# A nanobody against FlaF, one edit at a time

Our starting design is a 113-residue nanobody, lying across two helical stretches of the flagellar biosynthesis regulator FlaF from Thiobacillus sp. Every structure and binding effect here is computed rather than measured, and could be mistaken.

Target: MSAQNSTGQARHRVHPYEGMISEVAQLDNIAIRLLKVQQQWNDPNRVSQLADVLAASREVWHGIQTALAENALAVPLEVQHNLLILSVYADGKISACEAEPSTEGVGSLAALTRTLAGSLKEWRVAA

Starting binder: DVQLVESGGGLVQPGGSLRLSCAASESISSYRIDAWYRQGPGEQRELVAVIISDGSTFYADSVKGRFTISRDNAKNMVYLLMSNLRPEDTAVYYCNRFLGGPWGQGTQVTVSS

Predicted structure:
């Protein structure tokens, strides 16, 4: 989908999940992969697996930031603002995990990622 | 849907503390993200604190270190403990789901010397 493909339609007709289906799927995938690394912390391949999933996580969150900056997501303005705030927190958690890997930090990033994806799937359009 | 009712606001001096409460009318989902917002005079509503389902919390820079969001799932309550209040914290405070929903009346906090 083009970055300039505007959703300039009336805002109340688009459910936030419908405007973010690809992003939600990517968040789900990343959360699963983060939890697997956390559960298998002593795996000999943990270092490379963690590096791979952190890089993928950054790409997903960067994609969300880019889509918000280009007004390419069909979500209400307050949701856009909230997503930007969370994206900054996610970036910080990714960086912390890169600098000092821990099961607590990986778990925190996974929780943020999974909770956002789940919340978007359960979202109800305000009347 | 969930009904959220704010309470606990009032008039307080700079440096004071207040605890805001948010009563939910329905059970909380596994993926609930609760938030406190505020709207000062002539300003747009801004997000100040977020709590997600595992208890993790996030704060706006302007309130970090002074405000604490918490949740009591057994009572369906969300709280905002505000400490070291400043005049710029004067606003109507609202709780809502992070992804939006109907807004309540809010609760007025006024910080004045």
């Amino acid at each position: 989908m083009s970055a300039q493909n505007s959703t300039g339609q009336a805002r109340h007709r688009v459910h936030p999940y419908e405007g973010m289906i690809s992003e939600v799927a990517q968040l789900d995938n990343i959360a699963i992969r983060l939890l697997k690394v956390q559960q298998q912390w002593n795996d000999p391949n943990r270092v490379s697996q963690l590096a791979d999933v952190l890089a993928a996580s950054r790409e997903v969150w960067h994609g969300i930031q880019t889509a918000l900056a280009e007004n390419a997501l069909a979500v209400p303005l307050e949701v856009q603002h909230n997503l930007l705030i969370l994206s900054v927190y996610a970036d910080g958690k990714i960086s912390a995990c890169e600098a000092e890997p821990s099961t607590e930090g990986v778990g925190s990033l996974a929780a943020l990622t999974r909770t956002l994806a789940g919340s978007l799937k359960e979202w109800r359009v305000a009347a | 849907d969930v009904q959220l009712v704010e309470s606990g606001g009032g008039l307080v001096q700079p440096g004071g503390s207040l605890r805001l409460s948010c009563a939910a009318s329905e059970s909380i989902s596994s993926y609930r993200i609760d938030a406190w917002y505020r709207q000062g005079p002539g300003e747009q509503r801004e997000l100040v604190a977020v709590i997600i389902s595992d208890g993790s919390t996030f704060y706006a820079d302007s309130v970090k270190g002074r405000f604490t969001i918490s949740r009591d799932n057994a009572k369906n309550m969300v709280y905002l403990l505000m400490s070291n209040l400043r005049p710029e914290d004067t606003a109507v405070y609202y709780c809502n789901r992070f992804l939006g929903g109907p807004w309540g009346q809010g609760t007025q906090v006024t910080v004045s010397s």

We number sequentially along each chain, without an antibody numbering scheme. On one stretch, the binder's S29, Y31, I33, I52, S53, D54 and L99 meet target residues from A111 to W123. On the other, its Y37, L47, F58, Y59, F98 and W103 meet target residues from E78 to K93.

Each variant edits the best binder so far, which we call the reference, and is compared with it.

## 1. L99I

We begin in CDR3, where L99 packs against the target's S119, L120 and W123. With L99I, predicted affinity stays where it was. Isoleucine keeps the same partners, so the site seems to tolerate a differently branched hydrophobic side chain. The starting design remains our reference.

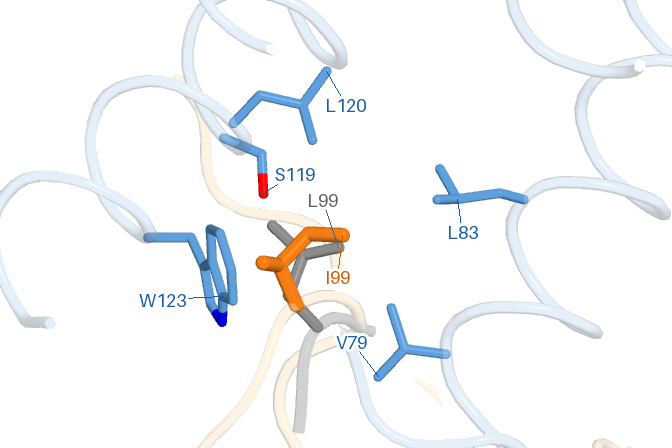
L99I near the target's S119, L120 and W123, with the old side chain gray, the new one orange and target residues blue. Here and below, any dashes link polar atoms that lie close in one sampled model; the text goes by what most predictions agree on, which may be fewer bonds.

## 2. L99T

Now we give that leucine's place, against the target's S119, L120 and W123, to threonine. The computed outcome for L99T is a loss relative to the reference. No reliable pose emerges, but a smaller, more polar residue probably covers this hydrophobic patch poorly.

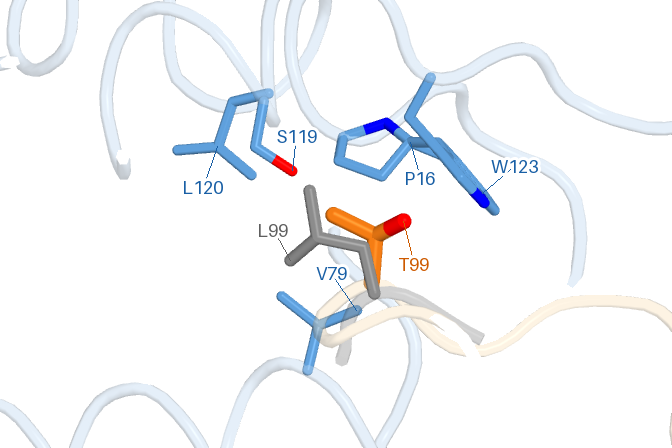
L99T with the target's V79, S119, L120 and W123.

## 3. Y31F

In CDR1, Y31 rests on the target's G118, S119 and E122. Removing its hydroxyl with Y31F makes for an essentially unchanged binder in the prediction. The ring keeps G118 and E122 and trades S119 for R114, which suggests the hydroxyl is dispensable here.

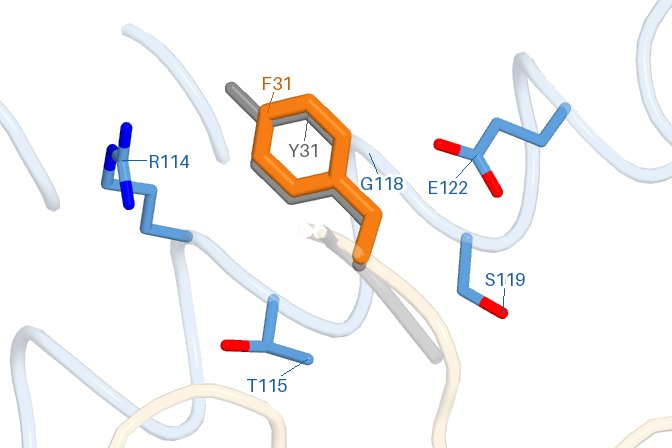
Y31F beside the target's R114, G118, S119 and E122.

## 4. I52F

Over in CDR2, I52 touches the target's A111 and T115. Predicted binding strength for the I52F variant seems lower than for the reference. Its placement is uncertain, so we can only suspect that the ring is too bulky this close to the helix.

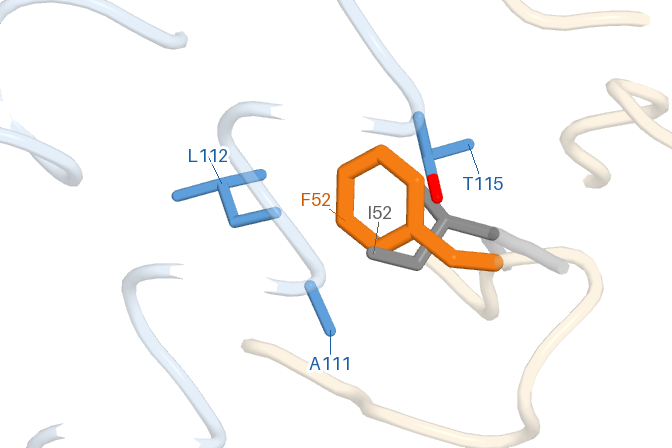
I52F near the target's A111, L112 and T115.

## 5. L99F

Let's try a ring in place of L99, the neighbor of the target's S119, L120 and W123. With L99F, the binder likely ranks alongside the reference in modelled binding. Phenylalanine keeps those partners, reaches the target's V79, L83 and L116, and makes a backbone hydrogen bond to W123. There appears to be room here, but more contact brings no clear gain, and leucine stays.

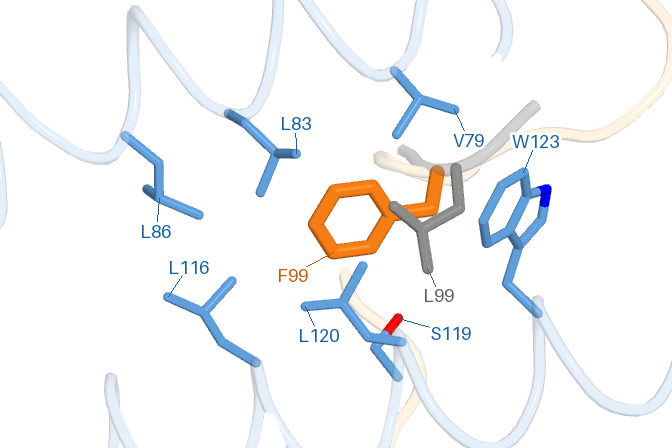
L99F among the target's V79, L83, L116, S119, L120 and W123.

## 6. Y31H

Histidine now replaces the tyrosine lying over the target's G118, S119 and E122. With Y31H, expected affinity holds about steady. H31 packs against the target's T115 and G118, and its backbone hydrogen-bonds to S119. A smaller, more polar ring apparently serves too.

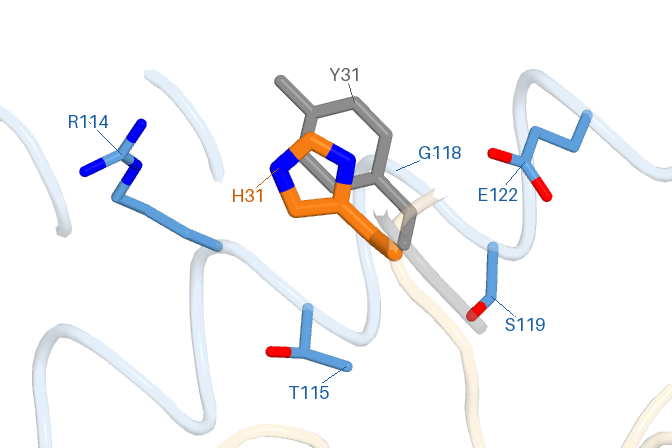
Y31H alongside the target's T115, G118 and S119.

## 7. Y31E

What about glutamate at that same spot, where tyrosine covers the target's G118, S119 and E122? Against the reference, Y31E comes out as a predicted loss. We have no dependable pose. The ring is gone, which may be explanation enough, and an acid near E122 could add repulsion.

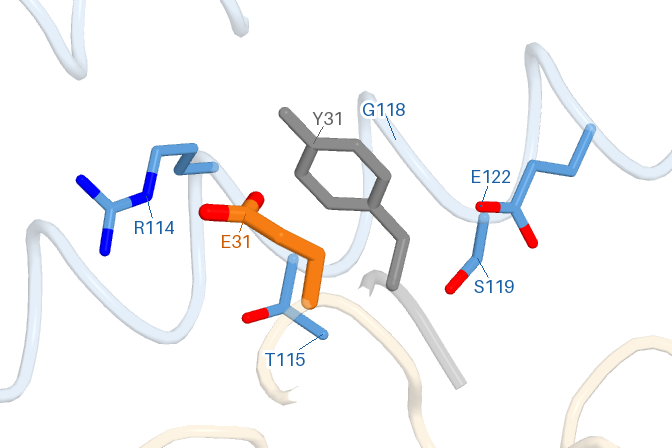
Y31E with the target's R114, G118, S119 and E122.

## 8. G101Y

G101, in CDR3, has no stable contact with the target. G101Y makes for a worse binder in the calculation. Tyrosine finds no lasting partner either. Elsewhere, the binder's L99 gains a backbone hydrogen bond to the target's W123, while its Y59 loses one to the target's Y89. These contacts leave the result unexplained, though the loop may need glycine's flexibility.

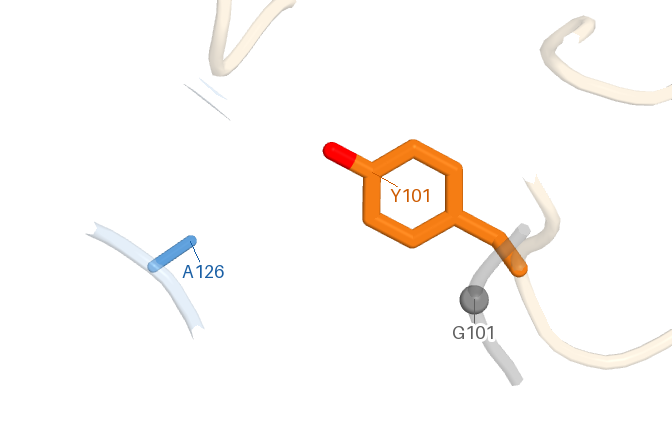
G101Y and the target's A126.

## 9. Y31G

Here we remove the side chain that lies on the target's G118, S119 and E122. Modelled binding for Y31G seems weaker than for the reference. Glycine's backbone hydrogen-bonds to S119, and the binder's R97 forms a salt bridge with E122. Apparently these don't repay the lost ring packing.

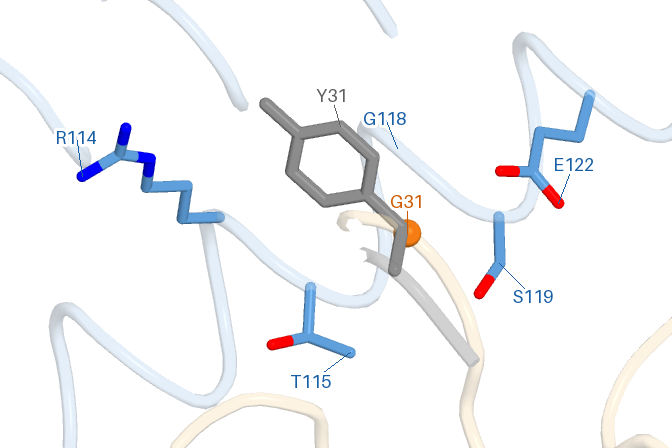
Y31G near the target's G118, S119 and E122.

## 10. I52P

Proline takes over from I52, which touches the target's A111 and T115. With I52P, the binder is predicted to rank below the reference, and its pose is unresolved. Proline may distort the backbone at the start of CDR2. Together with the phenylalanine result, this suggests that isoleucine's shape suits the site.

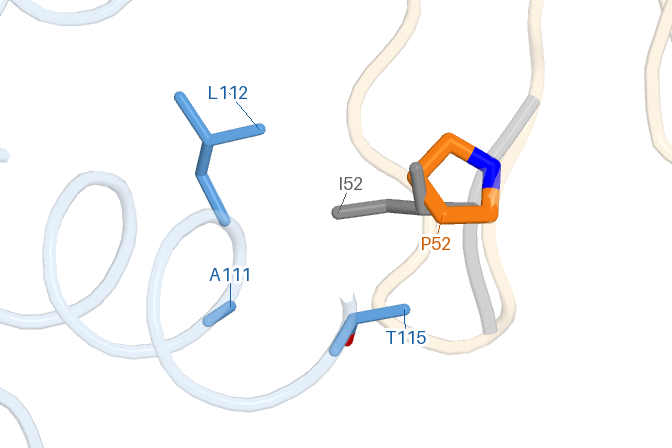
I52P laid onto the earlier design's pose, near the target's A111, L112 and T115.

## 11. S30E

S30, in CDR1, has no consistent partner on the target. With S30E, predicted affinity rises. Glutamate forms a salt bridge with the target's R114, and the binder's Y31 now packs on that arginine too. The binder's F58 also shifts from the target's K93 and L112 toward I85 and L86. Similar shifts accompany neutral edits, so the charge pair is the likelier cause. We carry S30E forward as the new reference.

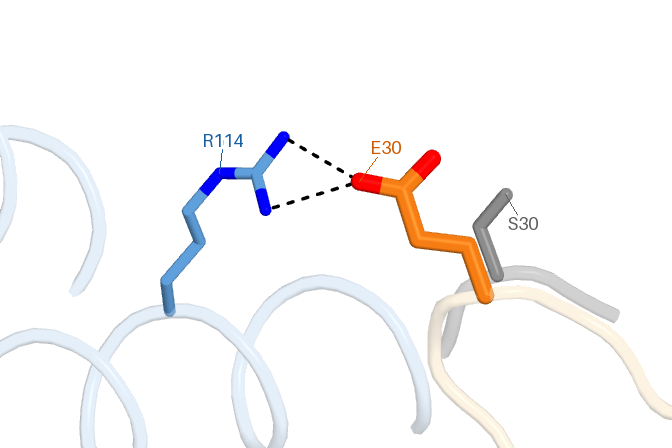
S30E and the target's R114.

## 12. F98S

F98, in CDR3, packs against the target's N82 and L86 and hydrogen-bonds to N82 through its backbone. The computed outcome for F98S is a large loss against the reference, with no trustworthy pose. Serine could in principle keep the backbone bond, so the missing hydrophobic ring is the probable cause.

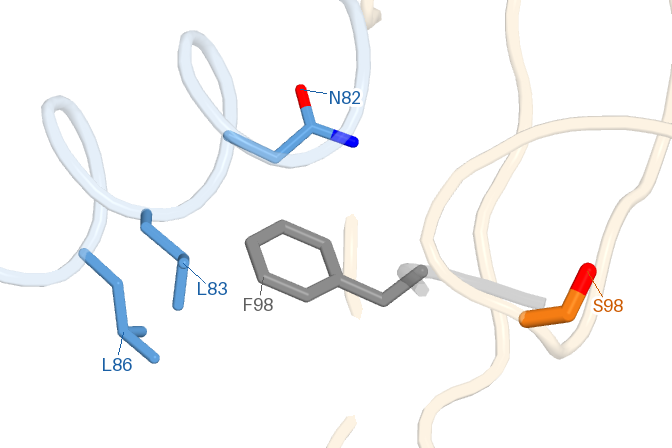
F98S laid onto the earlier design's pose, by the target's N82, L83 and L86.

## 13. Y31K

In the current reference, Y31 hydrogen-bonds to the target's R114 and packs against R114, G118 and E122. Y31K makes for a worse binder, as modelled. Lysine touches G118 and bonds through its backbone to the target's S119, but puts positive charge near R114, and the binder's E30 loses its salt bridge. Repulsion probably compounds the loss of the ring.

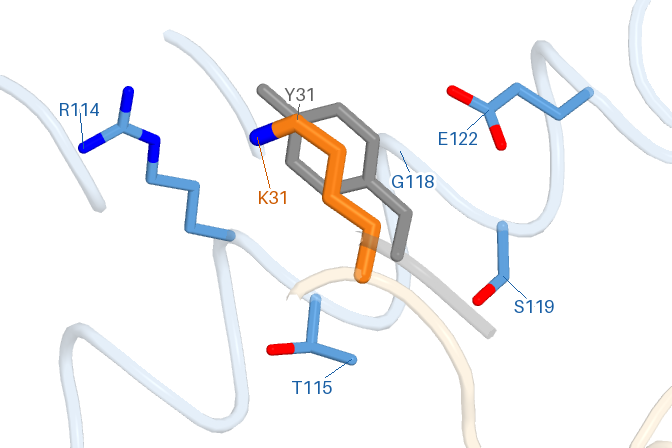
Y31K beside the target's R114, G118 and S119.

## 14. S53R

S53, in CDR2, hydrogen-bonds to the target's T115. Expected binding strength for S53R seems lower than for the reference. That bond disappears, and the new arginine sits close to the target's R114. We appear to have exchanged a useful polar contact for repulsion.

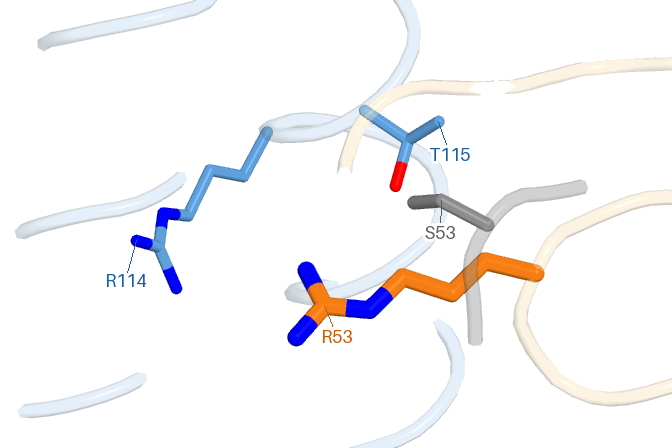
S53R near the target's R114 and T115.

## 15. Y31Q

Uncharged glutamine now replaces the tyrosine that meets the target's R114, G118 and E122. With Y31Q, the binder is predicted to rank far below the reference. No firm pose is available to explain the size of the drop. Still, we see a pattern: rings hold their ground at position 31 and the other residues tried don't, suggesting that a flat packing face matters.

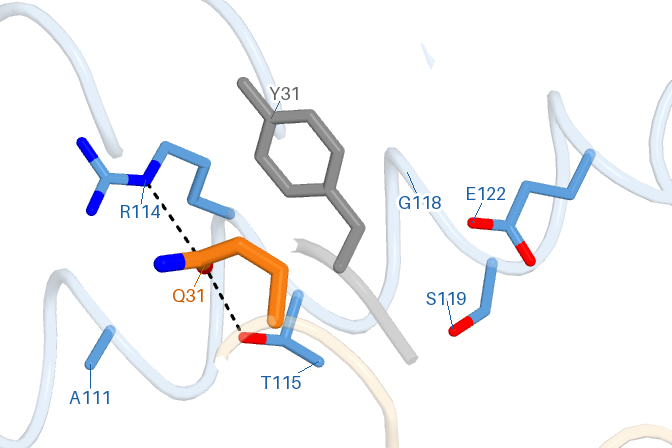
Y31Q with the target's R114, G118, S119 and E122.

## 16. P102K

P102, at the end of CDR3, only grazes the target's A126. With P102K, computed affinity is about the same. Lysine makes no persistent contact, while the binder's I52 slides from the target's T115 to L112. Position 102 seems peripheral, and we keep proline.

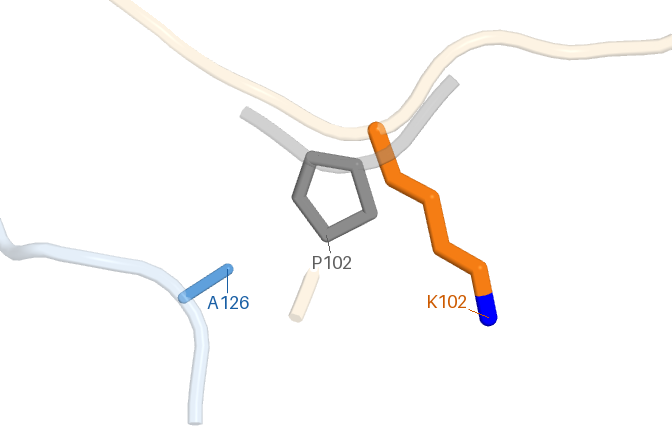
P102K and the target's A126.

## 17. D54E

D54, in CDR2, touches the target's A111 in the starting design, and D54E lengthens it while keeping its charge. Compared with the reference, the predicted outcome is a gain. E54 itself has no steady target contact. Elsewhere, the binder's Y31 gains a backbone hydrogen bond to the target's S119, while I33 and I52 reach the target's L116 and L112, respectively. The binder may settle better against the helix, though the contacts don't show why. D54E joins S30E in the reference.

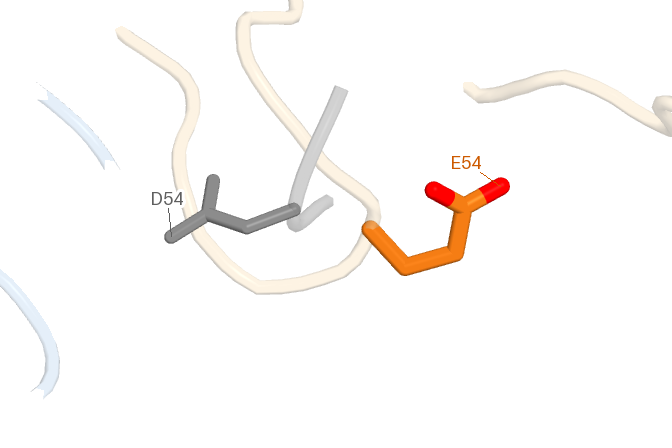
D54E, with the old binder laid onto the new pose and no target residue close enough to draw.

## 18. G100Y

G100, in CDR3, makes a backbone hydrogen bond to the target's W123. In the prediction, G100Y makes for a poorer binder. Tyrosine packs on W123, but the hydrogen bond goes, and the binder's Y31 and I33 lose contacts with the target's S119. The added bulk plausibly disturbs how the loops sit.

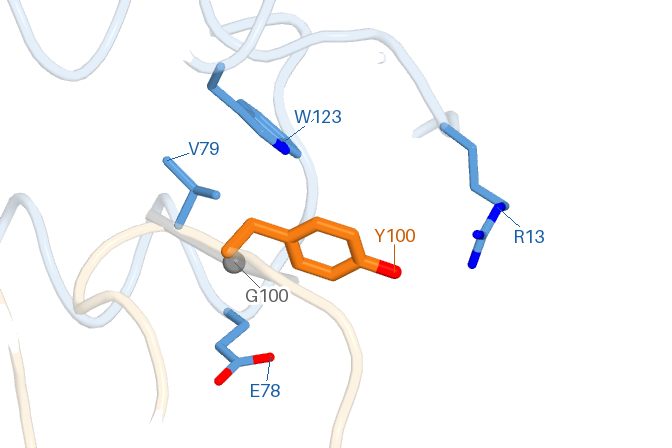
G100Y near the target's E78, V79 and W123.

## 19. S29E

S29, in CDR1, hydrogen-bonds to the target's E122. Modelled binding for S29E seems weaker than for the reference. Glutamate only brushes E122, and the binder's L99 loses touch with the target's L83. We have probably swapped a hydrogen bond for an unfavorable meeting of acids, so serine stays.

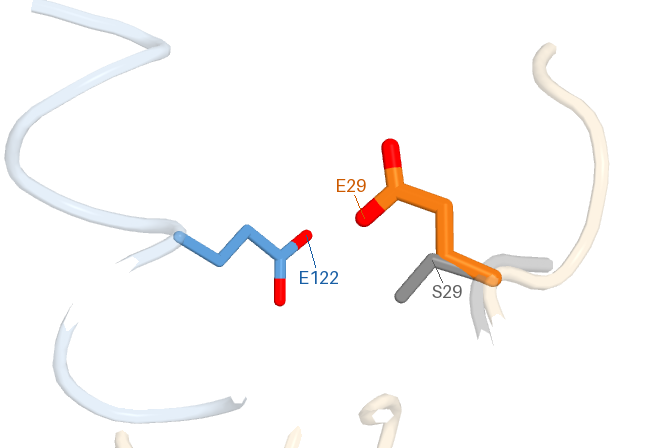
S29E and the target's E122.

## What this target wants

The best design carries S30E and D54E. It is predicted to bind far better than the start, with a confidently modelled interface.

Final binder: DVQLVESGGGLVQPGGSLRLSCAASESISEYRIDAWYRQGPGEQRELVAVIISEGSTFYADSVKGRFTISRDNAKNMVYLLMSNLRPEDTAVYYCNRFLGGPWGQGTQVTVSS

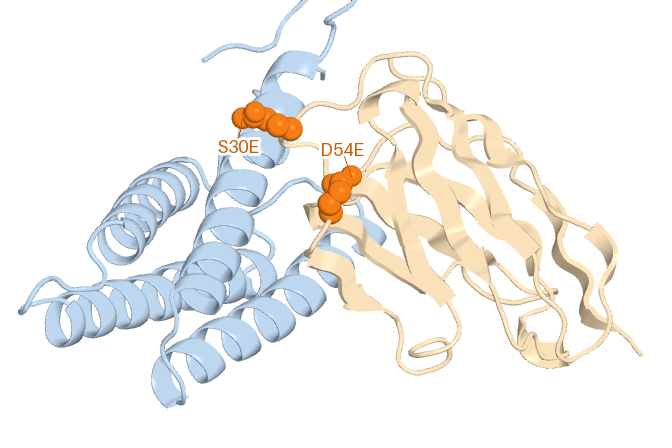
The whole final complex, with the target pale blue, the binder pale orange and the side chains that differ from the start as orange spheres.

The predictions favor hydrophobic contact with both helical stretches. Keep the binder's F98 against the target's N82 and L86, and I52 against Y89, L112 and T115. At binder position 99, leucine, isoleucine or phenylalanine suits the patch around the target's L120. Position 31 does best with a ring over the target's G118, whether tyrosine, phenylalanine or histidine.

Around this packing, the predictions favor matched polar partners: the binder's E30 for the target's R114, S29 for E122, and S53 near T115. Glutamate is preferred to aspartate at binder position 54, apparently for indirect reasons.

The final model also has the binder's I33 on the target's T115, L116 and S119, and F58 on I85, L86 and Y89. The binder's Y37, R45 and S56 make polar contacts with the target's N82, E78 and Y89, respectively. None of these binder positions is edited here, so their importance is untested.

Finally, the predictions argue against positive charge near the target's R114 and an acid facing its E122. On the binder, they discourage small polar residues at 98 or 99, losing the ring at 31, phenylalanine or proline at 52, and tyrosine in place of G100 or G101.